Fitting a helical minibinder to a DUF4440 domain

A face made of β-strands poses an awkward chemical problem when valine, leucine and tyrosine lie among arginines and glutamates: a binder has to cover the greasy patches without burying a charge unpaired. That was the situation on this DUF4440 domain-containing protein from Gemmatimonadota.

Target: MRALMMASIALTVVAGPLLGQSEALAEAGEVARDAWQRQATAVMMEQATRGIRVQLPGADPSAALSRKQGAALLTEYLSGAVEVETTVRTARVVAAGRGYVELRRRYRVAGTEEIRTETILLGYREEGDRWVLAELRITRN

Starting binder: MSEADKFVDALSDEEGRELADFIAKYPDFIEQAGFSADERRAMARLVSRFRGDPDLWEKFLKMQ

Predicted structure:
Amino acid sequence: MRALMMASIALTVVAGPLLGQSEALAEAGEVARDAWQRQATAVMMEQATRGIRVQLPGADPSAALSRKQGAALLTEYLSGAVEVETTVRTARVVAAGRGYVELRRRYRVAGTEEIRTETILLGYREEGDRWVLAELRITRN
Amino acid sequence: MSEADKFVDALSDEEGRELADFIAKYPDFIEQAGFSADERRAMARLVSRFRGDPDLWEKFLKMQ
């Protein structure tokens, strides 16, 4: 099968950028992981497009937000939490120029011993040579 | 052949199965993301090939 793909140069050329897209997406996901671990909401939004959509647990997706609005929304959401560990679960290209990163977040409710786990799903679009965060959703596990 | 078809057709069986599994895990998030009709049809074809999930298939075909 791979020999046939080599003979199909146009398909091979399309597939080649997907390998580079995966590595760059994983790097974007690591930047996000670190920012979430530190509640660095301004850093989280540096990756974002203007007009990012944010969906908090149990809510509808937001309107399109500026980076500053997105950071303020997440700062408020994250208040009262002490971060324990955030890890990248997956980073996956799903179409040309469209990728997703799944983060697993563990945090403690401040003033208690209660540990909670959430999934943060980050939706990226490729713009030029970088991945730009266009949407995110937080769901409670 | 659309660009979305070319993307799906270039995947190995292992890559295709992993992508179909990911789509099946987050169907509502994929629905909300504004994929083109060509992309939705290619994803539906991929999911049909590797998962055989008629509810997921119908959801992707009906996304507006």
């Amino acid at each position: 099968m791979r020999a046939l793909m080599m003979a199909s140069i146009a398909l091979t050329v399309v597939a080649g950028p997907l390998l580079g897209q995966s590595e760059a997406l994983a790097e974007a996901g690591e930047v996000a992981r670190d920012a979430w671990q530190r509640q660095a909401t301004a850093v989280m939004m540096e990756q974002a497009t203007r007009g990012i959509r944010v969906q908090l647990p149990g809510a509808d997706p937001s309107a399109a937000l500026s980076r500053k609005q997105g950071a303020a929304l997440l700062t408020e959401y994250l208040s009262g939490a002490v971060e324990v560990e955030t890890t990248v679960r997956t980073a996956r290209v799903v179409a040309a120029g469209r990728g997703y990163v799944e983060l697993r977040r563990r945090y403690r409710v401040a003033g208690t011993e209660e540990i909670r786990t959430e999934t943060i799903l980050l939706g990226y679009r490729e713009e030029g040579d970088r991945w730009v965060l266009a949407e995110l959703r937080i769901t409670r596990n | 052949m659309s660009e979305a078809d070319k993307f799906v057709d270039a995947l190995s069986d292992e890559e295709g199965r992993e992508l179909a599994d990911f789509i099946a895990k987050y169907p509502d998030f994929i629905e909300q993301a504004g994929f083109s009709a060509d992309e939705r049809r290619a994803m539906a074809r991929l999911v049909s090939r590797f998962r055989g999930d008629p509810d997921l298939w119908e959801k992707f075909l009906k996304m507006q």

Nothing here was measured, since the complexes were predicted and each effect on binding was inferred from how the modelled interface scored.

Below, residues numbered 89 and up are the target's, and lower numbers are the binder's unless marked otherwise. At the start, F7, L19, F22, F35 and M43 gathered around V94, while F22, Y26, F29, I30 and F35 covered the neighbouring Y100 and L121. Salt bridges joined E18 to R92, K25 to E102 and D28 to R137. Each variant was compared with the parent, the best design up to that point.

1. E18→L/F22→A/F29→L scored far below the starting design, which remained the parent. The model could not place the variant reliably. E18 had paired with R92, F22 had lain on R92, V94 and Y100, and F29 had reached Y100, L121, E135 and R137. Removing a charge and two rings together probably cost too much contact.

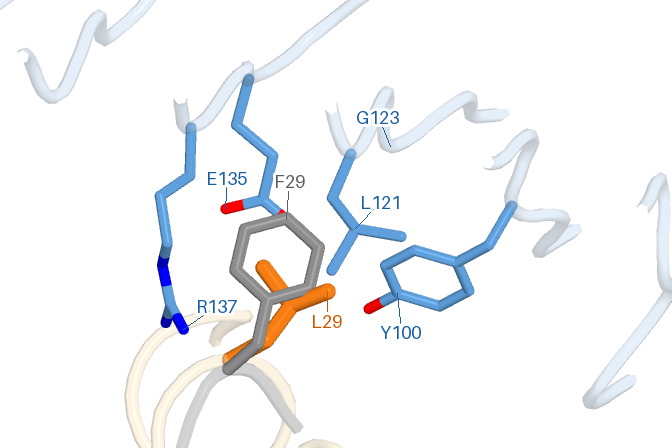
F29→L laid onto the parent's pose near Y100, L121 and R137, with the old side chain gray, the new one orange and target residues blue. In every panel, a dashed line is a polar contact in that particular model; some don't hold up in repeat predictions, and the text doesn't count them.

2. F22→W/G34→R/F35→Q was predicted to be severely damaging, and no dependable pose emerged. G34 had only grazed R98, but both phenylalanines had packed against V94 and Y100. Tryptophan may have been too large there, glutamine too polar, or arginine unwelcome beside R98.

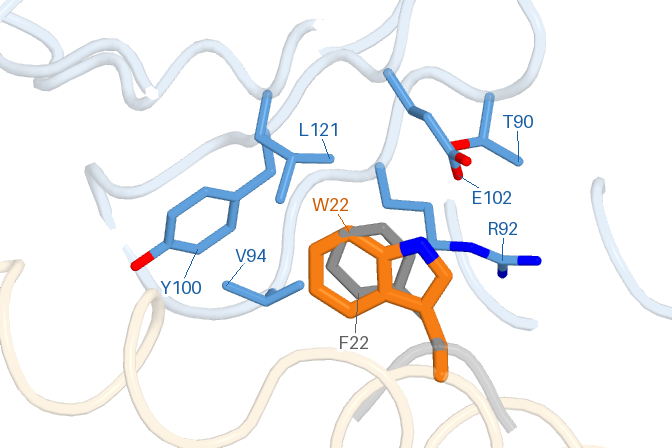
F22→W among target R92, V94, Y100 and L121.

3. With Y26→H/D55→E, the modelled interface deteriorated and the pose became uncertain. Y26 had hydrogen-bonded to E102 and rested against it and L121, whereas D55 in helix 4 had no regular target contact. Histidine can also donate a hydrogen bond, so the contacts did not settle which change was responsible.

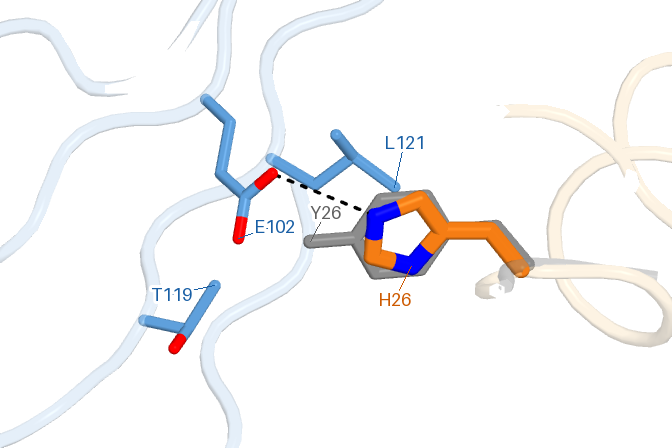
Y26→H beside target E102, T119 and L121.

4. A33→S/K59→E/L61→R scored above the parent and replaced it. In the loop after helix 2, serine kept alanine's backbone hydrogen bond to R98 and added a bond to Y100, a plausible benefit of a small hydroxyl. Positions 59 and 61 stayed off the interface. F22 gained contact with E102, while F29 lost E135 and R137, and I30 lost Y100.

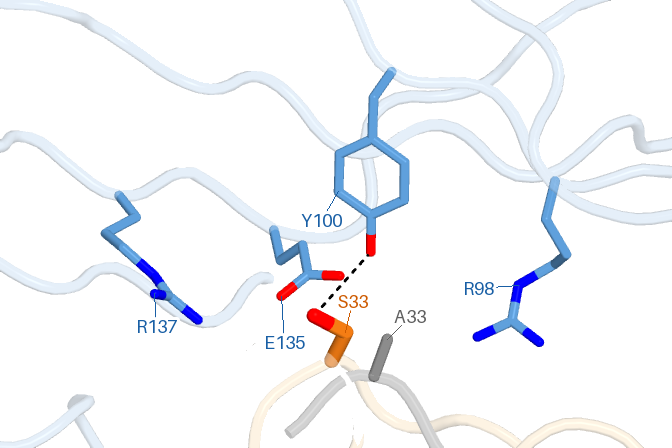
A33→S with target R98, Y100, E135 and R137.

5. Y26→F/F29→Y/M43→A was much less likely to bind, by the model, which found no convincing placement. The changes removed the hydroxyl that had bonded to E102, added one where F29 had packed on Y100 and L121, and cut back the methionine touching V94. Any of these could have mattered.

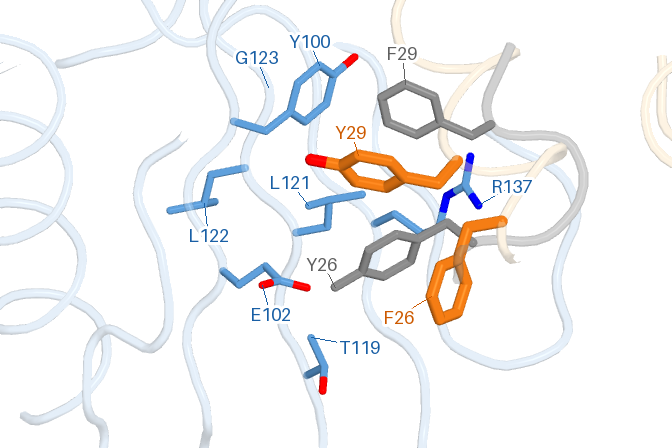
Y26→F and F29→Y laid onto the parent's pose near target Y100, E102 and L121.

6. The modelled interface improved with D21→I/F29→T/I30→L, which became the parent. T29 gave up phenylalanine's contact with Y100 but kept L121 and reached R137. L30 took over Y100, which I30 had no longer been touching, and position 21 stayed clear of the target. A small polar residue toward the arginine and a leucine on the ring seemed a good division of labour.

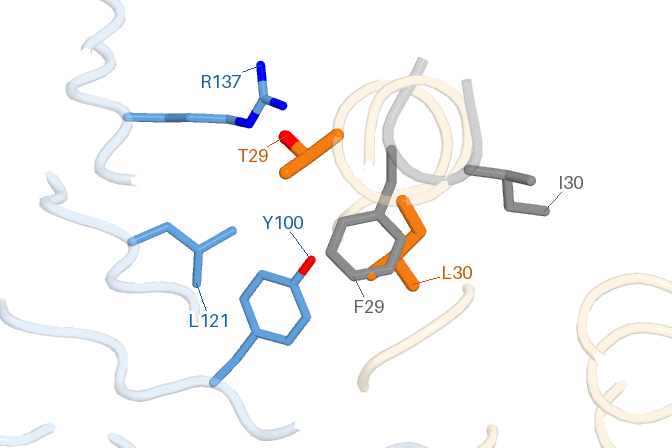
F29→T and I30→L against target Y100, L121 and R137.

7. S2→T/Y26→H/P27→A was predicted to be advantageous and was carried forward. H26 retained the hydrogen bond to E102 and the packing on L121, and F22 gained T90. Neither position 2 nor 27 contacted the target, though replacing proline may have steadied helix 2. Histidine had also appeared in variant 3, so its fate evidently depended on the surrounding sequence.

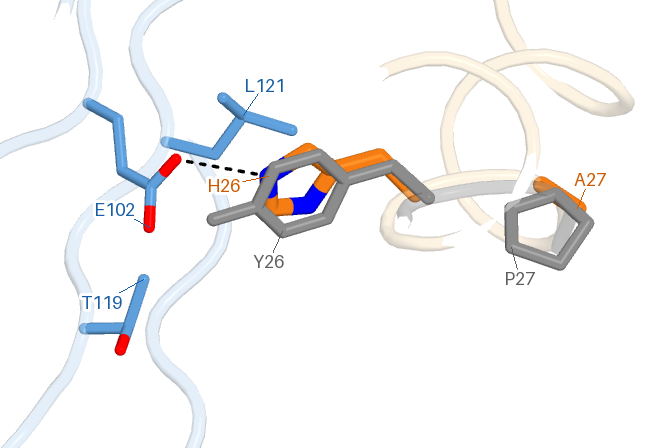
Y26→H and P27→A near target E102, T119 and L121.

8. F35→M/E39→D scored far below the parent. F35 had packed against V94, R98 and Y100, but methionine only brushed R98, and S33 lost a hydrogen bond it had by then formed with E135. D39 still touched A95, as E39 had. The missing ring was the likelier cause, since a flexible chain covers less of a flat surface.

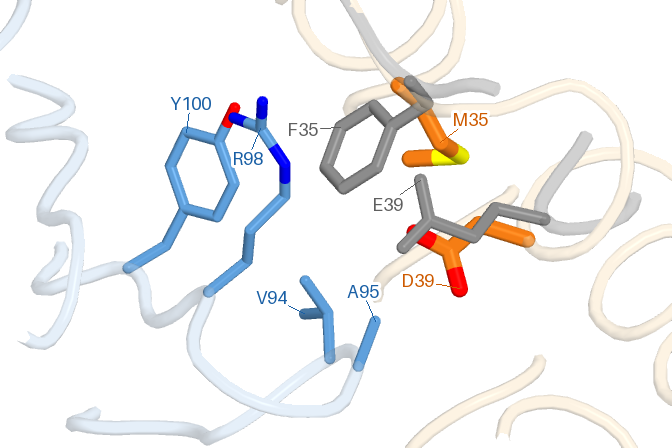
F35→M and E39→D by target V94, A95, R98 and Y100.

9. E15→R/L30→M/E39→D was predicted to be tolerated, with no real gain, so the parent stayed. M30 kept Y100 and added V94, D39 made only slight contact with A95, and position 15 skimmed R92 with either charge. Seeing E39→D in a neutral variant strengthened the case against F35→M.

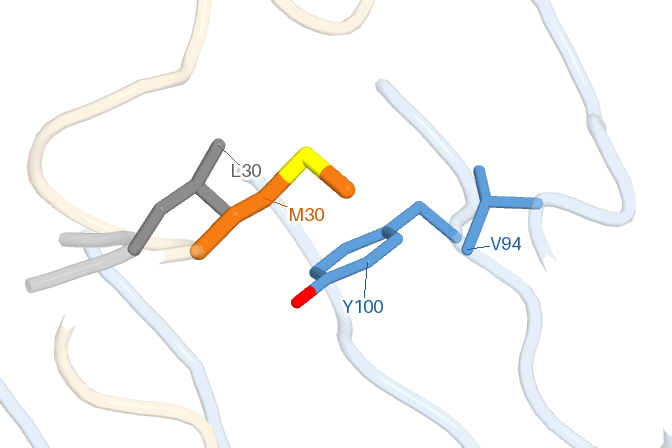
L30→M next to target V94 and Y100.

10. For T29→Y/L30→V, the modelled interface deteriorated sharply. T29 had been packing on L121 and R137 and hydrogen-bonding to the latter. Tyrosine spread over Y100, L121, E135 and R137 but lost that bond, and the shorter V30 fell away from Y100. The binder shifted, with E18 now packing on R92. Wider contact at 29 apparently did not make up for the disturbed fit.

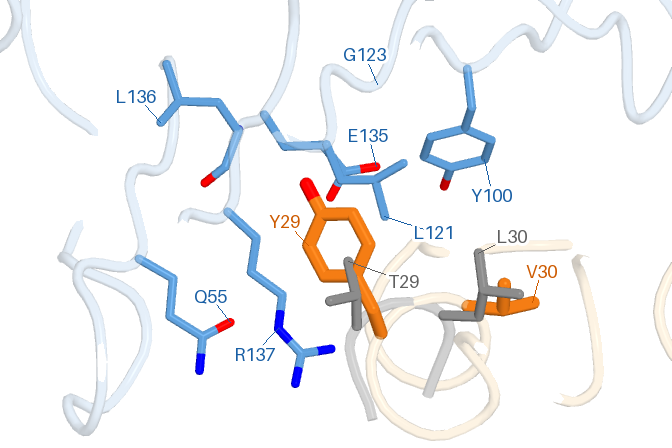
T29→Y and L30→V near target Y100, L121, E135 and R137.

11. E15→F/K25→R/S33→K was predicted to be very harmful and left the pose unresolved. E15 had been marginal, and K25 had paired with E102 while lying close to R89. S33 had bonded to Y100 and E135, and through its backbone to R98 and R125. A long, positive lysine probably suited that spot poorly, although it was not tested alone.

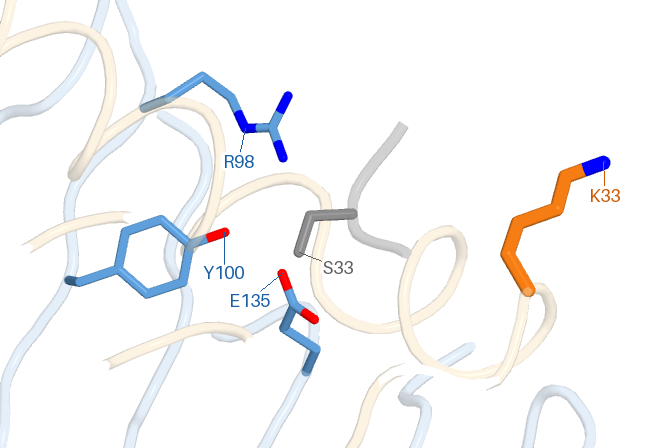
S33→K laid onto the parent's pose by target R98, Y100 and E135.

12. D13→E/W57→Q was more likely to bind, by the model, and became the parent. Neither position made steady contact with the target before or after, so the contacts offered no explanation. An effect on the binder's own fold was possible, as glutamate favors helices more than aspartate does.

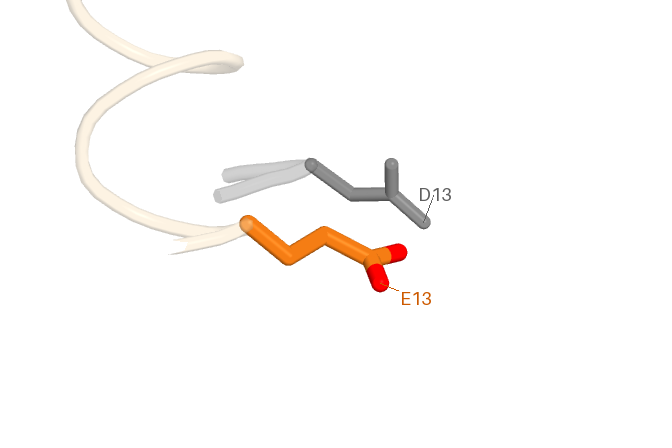
D13→E, with no target residue close enough to draw.

13. E18→A/L19→R/F22→L scored far below the parent, without a trustworthy pose. Alanine could not maintain the salt bridge to R92, and arginine replaced a leucine lying on R92 and V94. F22 had by now spanned T90, R92, V94, Y100 and L121, an area that leucine was unlikely to cover.

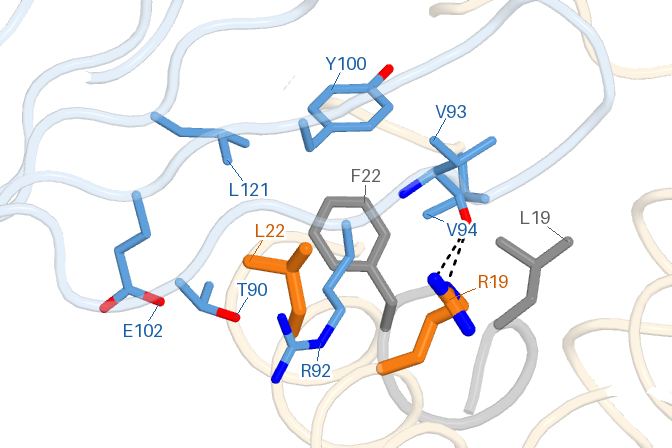
F22→L and L19→R around target R92, V94 and Y100.

14. The model rated F22→K/H26→R as highly damaging and could not settle on a placement. Lysine put a charge where the ring had covered V94, Y100 and L121, close to R92. Arginine could in principle have bonded to E102 as H26 did, but it was longer and added another positive charge near K25.

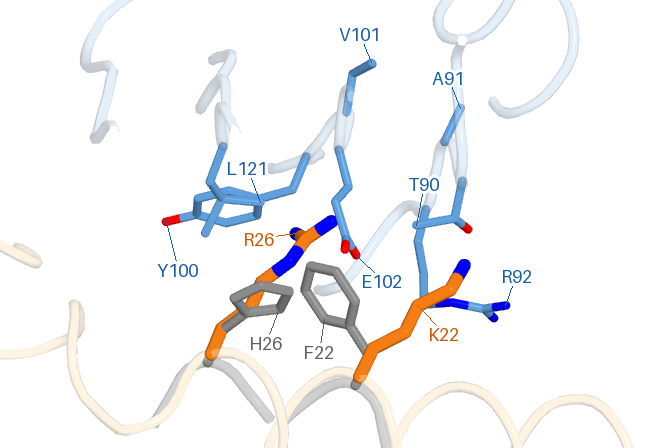
F22→K and H26→R laid onto the parent's pose near target R92, Y100, E102 and L121.

15. F7→N/L19→R/D28→T was predicted to be harmless but no better, and was not kept. N7 touched A96 in place of V93, V94 and A95. R19 still packed on V94 and hydrogen-bonded to the backbone of V93 and V94, perhaps offsetting the lost ring. Position 28 remained marginal to R137, while E18, H26 and F35 gained packing on R92, E102 and A95, respectively. Arginine could therefore fit at 19, which pointed to positions 18 and 22 in variant 13.

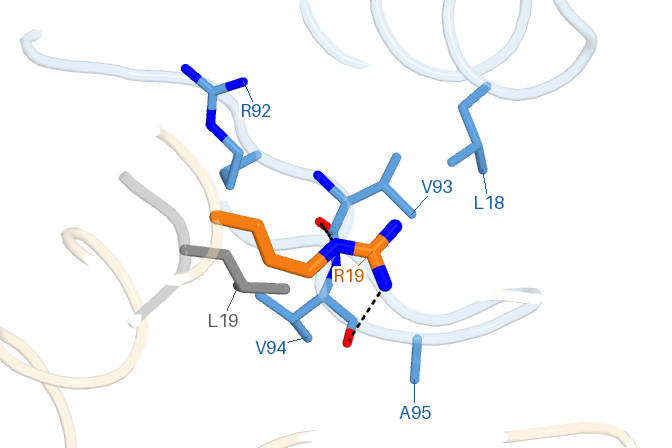
L19→R alongside target R92, V93, V94 and A95.

16. With L19→Y/S33→Y, the modelled interface deteriorated badly and the binder's position became unclear. Rigid rings replaced the leucine on R92 and V94 and the serine bonded to R98, Y100 and E135. Crowding was a reasonable guess, particularly at 33, where only small residues had fared well.

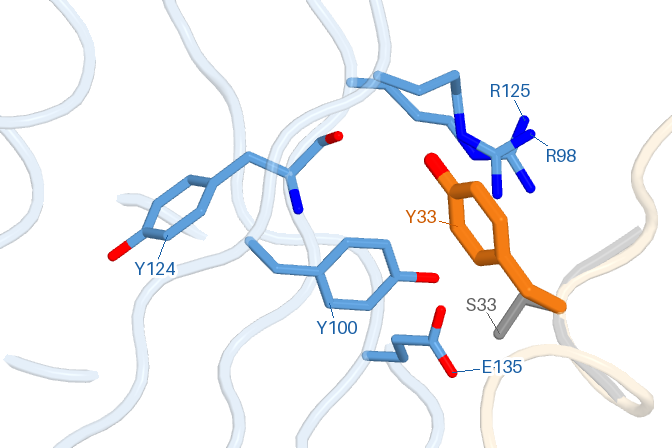
S33→Y laid onto the parent's pose among target R98, Y100, R125 and E135.

The best design overall was variant 12, which also carried the changes from variants 4, 6 and 7. It scored far above the start, with a confidently predicted interface.

Final binder: MTEADKFVDALSEEEGRELAIFIAKHADTLEQSGFSADERRAMARLVSRFRGDPDLQEEFRKMQ

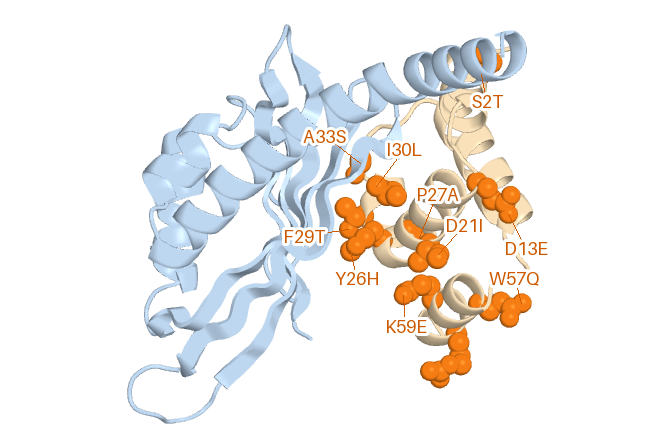
The final complex, with the target pale blue, the binder pale orange and side chains that differ from the start as orange spheres.

For this target, the predictions favored phenylalanines at binder positions 22 and 35 over V94 and Y100, supported by leucine or methionine at 30 and with M43 retained. Around that core they favored compact hydrogen-bonding residues: serine at 33 for Y100 and E135, threonine at 29 for R137, and histidine, or earlier tyrosine, at 26 for E102. The salt bridges from E18 to R92 and K25 to E102 persisted in every parent. Positions 7, 15, 19, 28 and 39 allowed some variation.

The predictions argued against replacing either central phenylalanine, putting a large side chain at 33, or using tyrosine at 29. Every variant combined several changes, so these preferences were inferred from recurring patterns, and whether any of the designs really binds remains unknown.